# Shaping a helical minibinder against a hydrogenase maturation protease

An exposed hydrophobic patch ringed by charges poses an awkward chemical problem: a binder must cover the nonpolar surface while finding partners, or leaving water, for the polar groups around it. This site, on a hydrogenase maturation protease from Methanomicrobiales, was of that kind, and the binder was a 93-residue miniprotein. All structures and binding outcomes here came from a structure prediction model, and none was measured.

Target sequence: MKMLLGIGNTLRRDDGAGNYIAHRMKETDWTAVDCGTVPENFTSVVRRNHPALLVFVDASRMGLSPGEFRRVGKEEIEDVSIGTHSLPLSHLIDFLADAAEEILFIGIEPEIVADGEGLSESVVEGAERLIEMLKKERVFDIEQLSLTRR

Starting binder: NDDDEDEEIVEKLQKKAKKLIEKELKLFPEVDEEILKSLLKMGLNAILDFIEELLEDGDEDAEKKVEKKIKDFVDIIGKILEKAVKKQKKKKQ

This is the structural model for those sequences.
Amino acid sequence: MKMLLGIGNTLRRDDGAGNYIAHRMKETDWTAVDCGTVPENFTSVVRRNHPALLVFVDASRMGLSPGEFRRVGKEEIEDVSIGTHSLPLSHLIDFLADAAEEILFIGIEPEIVADGEGLSESVVEGAERLIEMLKKERVFDIEQLSLTRR
Amino acid sequence: NDDDEDEEIVEKLQKKAKKLIEKELKLFPEVDEEILKSLLKMGLNAILDFIEELLEDGDEDAEKKVEKKIKDFVDIIGKILEKAVKKQKKKKQ
């Protein structure tokens, strides 16, 4: 079974991208959860489901055009994070290592992070492209982030 | 479904889990308190879920299996704390 945890803050414009994707993925065969800003509160849901594939999605500043998305290595997630978390996501992934067969993080580049609701047009378009790849089970076709990119 | 004996076993195992996890956290006083709090919360929630699963299945060895699971989570938490110490040292440089 496939599980997605969307991370974000819907009150901070494009920082709500993970939340948006999680809600859209609920209409699919994925088990999708909108974690808000506290994914660490949802570890029990992951353990009960014991997914073959667990995907985290969060807005990430990767130096890309808005709406672009990449797979991000566990040790690089904090380098591209736009929020402050009580528990770094790399530690959360380590805690969940025995709860899922495969764990991936996908970052999506924001355009606007500011007070307000609603995603920018570029991020909505990027999110919908990512959603289509997830629905078609093409997650491993998503490009891995290279921190040497401009 | 609720049996006084089952409730006593759950409370006993939860108290044991909390004590053992807190003992491990105390070995790493230099780690950010928010990280310590998150690990405690996650560890206790994971143990509770495991207890409930075993009681639902009627497993006769539930107490022994939970005690082993507690030790497994303490080990995982310890490894996470070692990484956290390393990251905090790099951040302060």

The binder presented its second and third helices to the target. From helix 2, M42 lay against target E40, T43, L87, L92 and F95, while from helix 3, F73, I76 and I80 gathered around F95. Each variant was built on and compared with the template, meaning the best design up to that point. Replacement positions always refer to the binder.

## The arginine rim and the hydrophobic centre

Replacing D with V at position 49 gave a predicted gain in affinity. The aspartate had hydrogen-bonded to target S44 and formed a salt bridge with R48, whereas valine packed against S44, R47 and R48. Binder E52 took over the R48 bridge, and binder E53 and K69 found target H50 and D98, respectively. Arginine has a nonpolar stem, and valine probably exploited that surface while a neighbour satisfied the charge. This variant became the template.

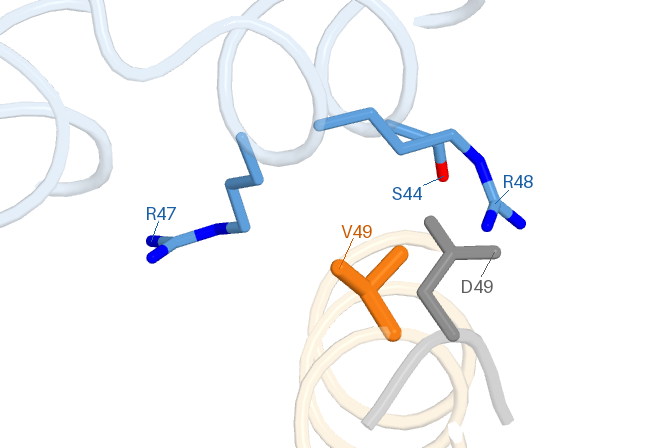
D to V at binder position 49 beside target S44, R47 and R48, with the old side chain gray, the new one orange and target residues blue. These views use one predicted model apiece and draw its polar contacts as dashes; the text goes by what most predictions agree on, which may be fewer bonds.

The variant with M to Y at position 42 was predicted to bind far worse. Methionine had fitted among target E40, T43, L87, L92 and F95, but with tyrosine the binder could not be placed reliably. A rigid ring with a polar tip presumably could not follow the contours of that hollow.

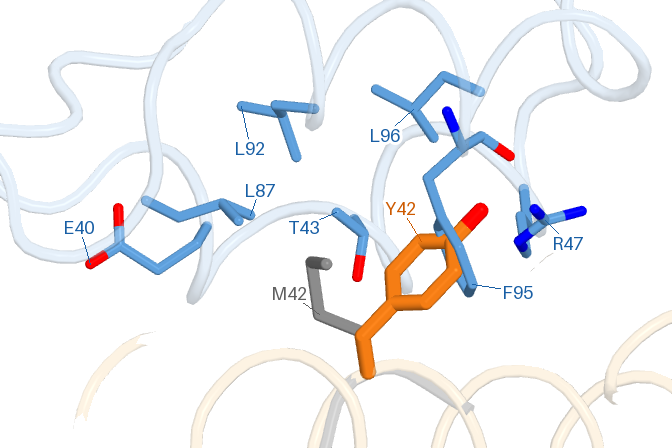
M to Y at position 42, laid onto the template's pose, with target E40, T43, R47, L87, L92, F95 and L96.

With F to L at position 73, the modelled interface was far better than the template's. Phenylalanine had touched target R47 and F95, and leucine kept only F95. Binder K69 also came near R47, hardly a favourable pairing, so the contacts did not explain the gain. Perhaps the smaller side chain let the helices seat more comfortably. The leucine was carried forward.

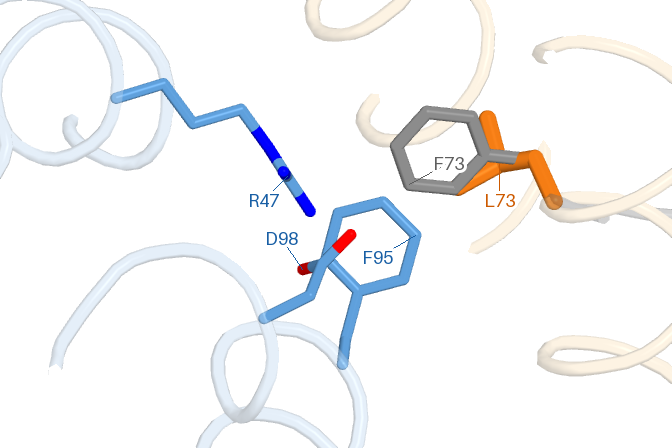
F to L at position 73, with target R47, F95 and D98.

## The polar flank and the 86–88 loop

Changing N to D at position 45 brought a computed gain in affinity, and the aspartate joined the template. Both residues only grazed target S44, and binder K41 lost its hydrogen bond to target N41. No new contact accounted for the result, though a negative charge may have suited the target's nearby arginines.

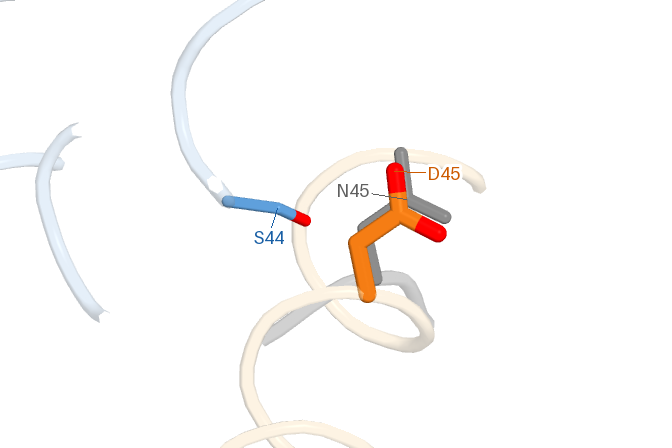
N to D at position 45, with target S44.

A variant combining K to V at position 41, E to L at position 53 and I to F at position 77 was expected to bind far worse. In the template, E53 had hydrogen-bonded to target H50, while K41 and I77 had just brushed target N41 and F95, respectively. The variant had no dependable docked arrangement, and no single replacement could be blamed.

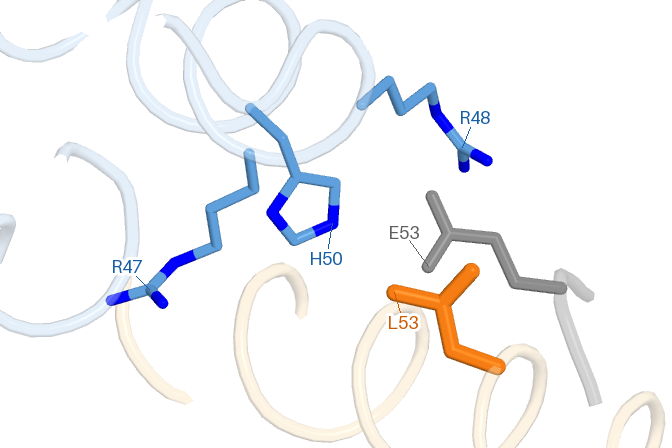
E to L at position 53, with target R47, R48 and H50.

For I to Q at position 35, the predicted interface was worse than the template's. Glutamine lay against target L87 and P88 just as isoleucine had. In this setting, the likely cost was an amide resting on nonpolar surface with no hydrogen bond in return.

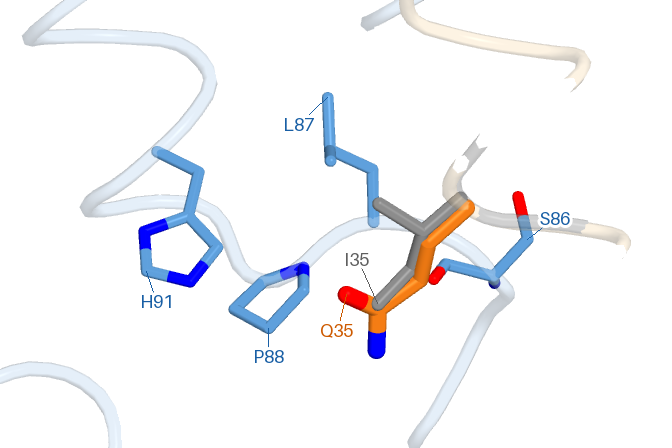
I to Q at position 35, with target S86, L87, P88 and H91.

## Around the H91 helix and back along helix 2

Together, D to N at position 45, I to K at position 76 and K to E at position 87 produced a large predicted loss in affinity. Where isoleucine had made only glancing contact, K76 packed on target F95, hydrogen-bonded to its backbone and formed a salt bridge with D98, but also approached the positive R47. Binder position 87 traded its E78 salt bridge, S90 hydrogen bond and H91 packing for a hydrogen bond to target H91. N45 still skimmed target S44, and binder K41 regained its bond to N41. The new polar contacts evidently did not compensate, although the loss could not be divided among the replacements.

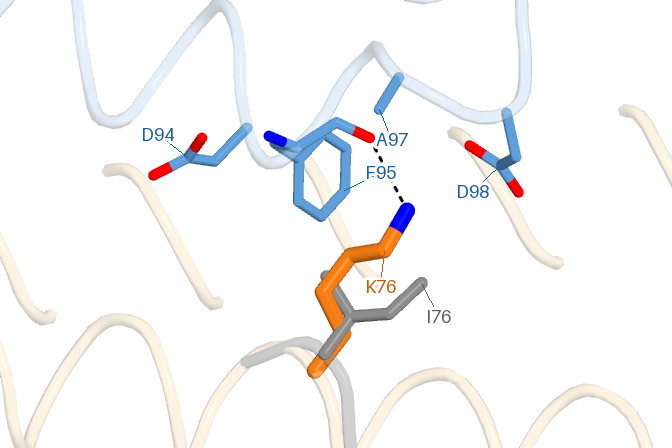
I to K at position 76, with target D94, F95, A97 and D98.

The A to K variant at position 84 bound far worse in the prediction. Alanine had lightly touched target H91, and lysine added only a slight contact with P88, while binder K83 lost its salt bridge to target E75. An unpartnered positive charge beside K83 and K87 may have been the difficulty.

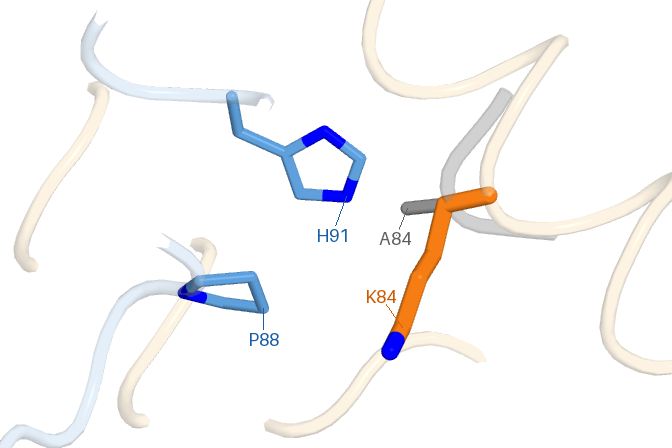
A to K at position 84, with target P88 and H91.

With D to P at position 45, the computed interface was far poorer, and no trustworthy pose emerged. Aspartate had hardly touched target S44, so the cause probably lay within the binder. Proline lacks a backbone amide hydrogen and would be expected to disrupt helix 2.

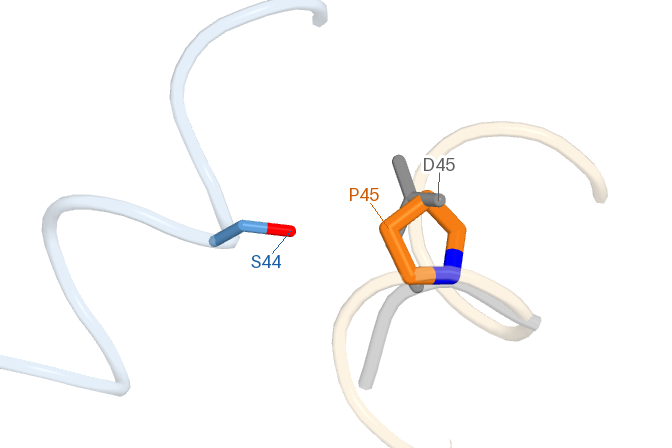
D to P at position 45, laid onto the template's pose, with target S44.

Shortening E to D at position 34 left predicted affinity essentially unchanged. A faint contact with target S86 became closer packing, but the charge was conserved and this edge position seemed indifferent to the length. The template kept E34.

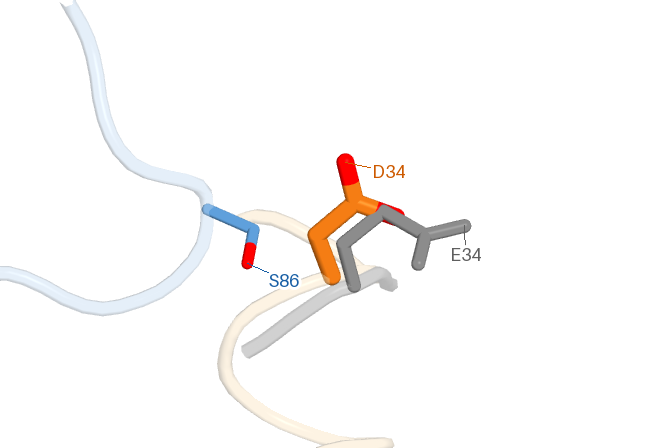
E to D at position 34, with target S86.

The variant with I to M at position 80 was modelled as binding far worse. Isoleucine had packed against target H91, D94 and F95. Methionine lost D94, and binder I35 came away from target L87. The compact, branched shape apparently mattered here, beyond hydrophobicity alone.

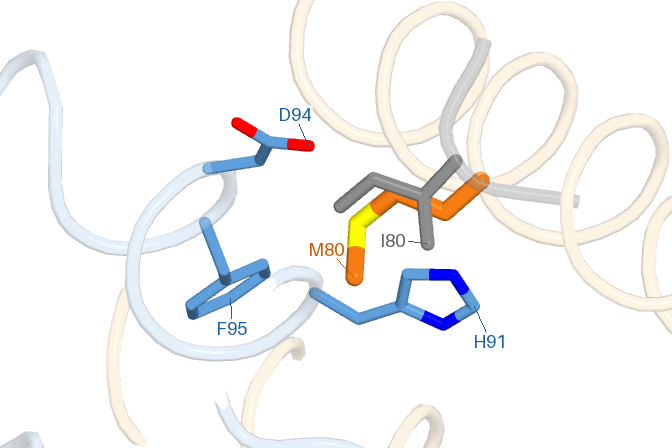
I to M at position 80, with target H91, D94 and F95.

## The contacts on either side of L87

Combining S to I at position 38, K to R at position 41 and G to S at position 43 gave a better predicted interface. Serine 38 had packed only on target L87, and isoleucine extended that to E40 and S86. R41 hydrogen-bonded to target N41, which lysine had merely grazed, while binder position 43 remained marginal to target F95. Broader packing, the hydrogen bond or a steadier helix without glycine could each have contributed. All three replacements entered the template.

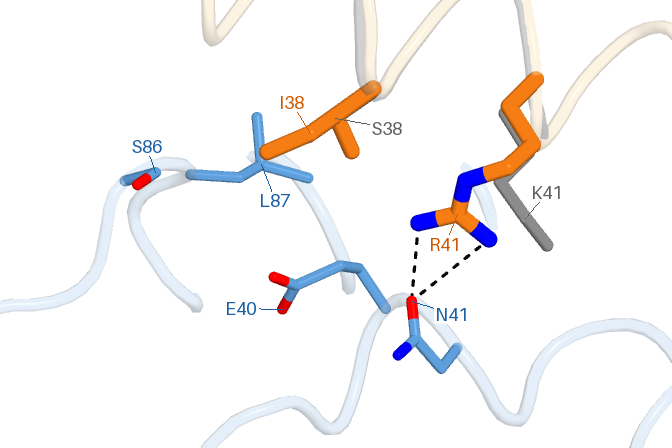
S to I at position 38 and K to R at position 41, with target E40, N41, S86 and L87.

On this template, I to Q at position 35 made no appreciable difference to predicted affinity. Isoleucine now sat only loosely against the target loop. Glutamine packed on L87 and hydrogen-bonded to the S86 backbone, and binder L39 also reached L87. The earlier penalty probably vanished because the amide had a partner and there was less packing to lose. The template retained I35.

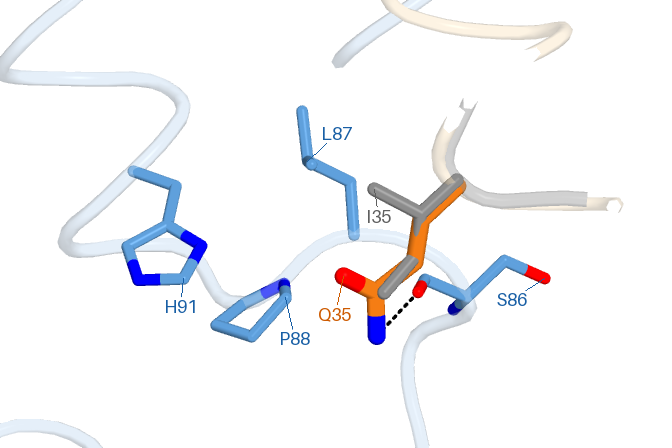
I to Q at position 35, with target S86, L87, P88 and H91.

## Beside H91 and R47

The A to V variant at position 84 was predicted to bind about as well and was not adopted. Alanine by now packed on target H91, whereas valine scarcely met it. Binder I38 lost target S86 and binder K83 lost E75, suggesting that the loss of this salt bridge did not by itself explain the earlier lysine result.

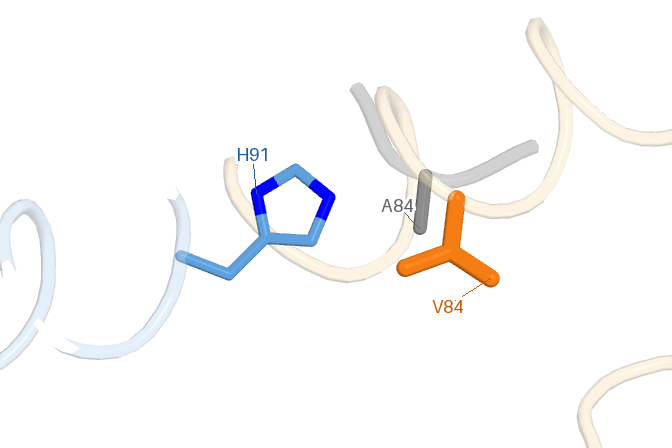
A to V at position 84, with target H91.

For A to L at position 46, the modelled interface was far worse. Alanine had packed against target R47, and leucine reached F95 as well, while binder K83 moved away from the like-charged target K74. Both changes looked helpful, so I suspect that the larger side chain crowded a closely fitted spot.

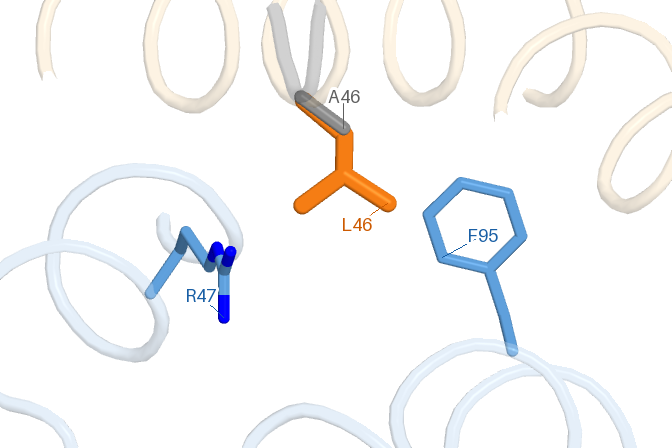
A to L at position 46, with target R47 and F95.

Replacing A with M at position 46 also caused a large predicted loss in affinity. Methionine likewise added target F95 to the R47 contact, and binder E53 exchanged its H50 hydrogen bond for a salt bridge with R47. That even a flexible chain fared so poorly pointed to a shortage of room.

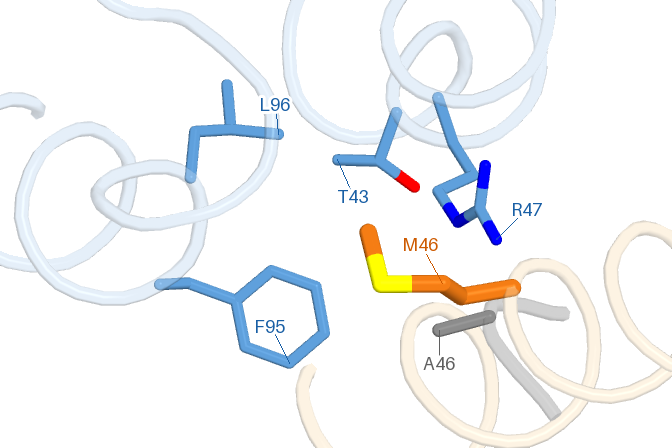
A to M at position 46, with target T43, R47, F95 and L96.

The variant with A to Y at position 84 was expected to bind about as well as the template, which stayed unchanged. Tyrosine kept target H91 and added P88, while contact with target S86 passed from binder I38 to I35. Since a large ring was tolerated, charge seemed a likelier reason than size for lysine's result.

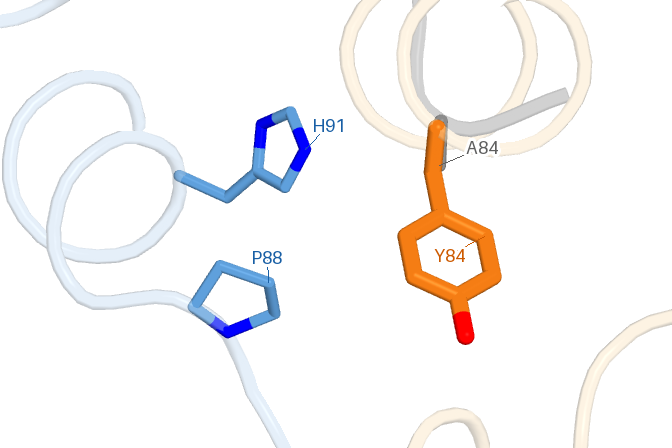
A to Y at position 84, with target P88 and H91.

## The assembled interface

The best design carried S to I at position 38, K to R at 41, G to S at 43, N to D at 45, D to V at 49 and F to L at 73. It was predicted to bind far better than the starting design, with a confidently modelled interface.

Final binder: NDDDEDEEIVEKLQKKAKKLIEKELKLFPEVDEEILKILLRMSLDAILVFIEELLEDGDEDAEKKVEKKIKDLVDIIGKILEKAVKKQKKKKQ

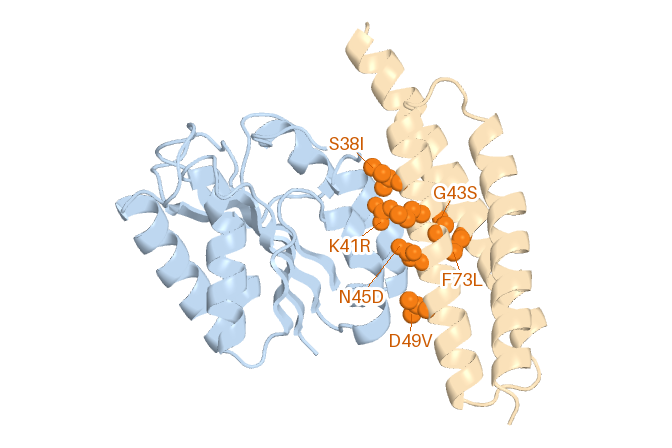
The whole final complex, with the target pale blue, the binder pale orange and side chains that differ from the start as orange spheres.

The predictions favoured a closely fitted aliphatic centre: binder M42 among target L87, L92 and F95, L73 against F95, and I80 across H91, D94 and F95. Beside the target arginines, they preferred a small alanine at binder position 46 and valine at 49, with aspartate at 45. I38 and R41, facing target L87 and N41, were favoured as part of a group with S43.

Around that centre, the favoured design paired binder E52 with target R48, E53 with H50, K69 with D98, K83 with E75 and D94, and K87 with E75 and S90, though none of these pairs was tested alone. Binder positions 34 and 84 allowed some latitude, as did 35 once its neighbours had changed. The predictions argued against tyrosine at 42, proline at 45, extra bulk at 46, methionine at 80 and lysine at 84. Around target F95, they favoured a good fit over a larger side chain.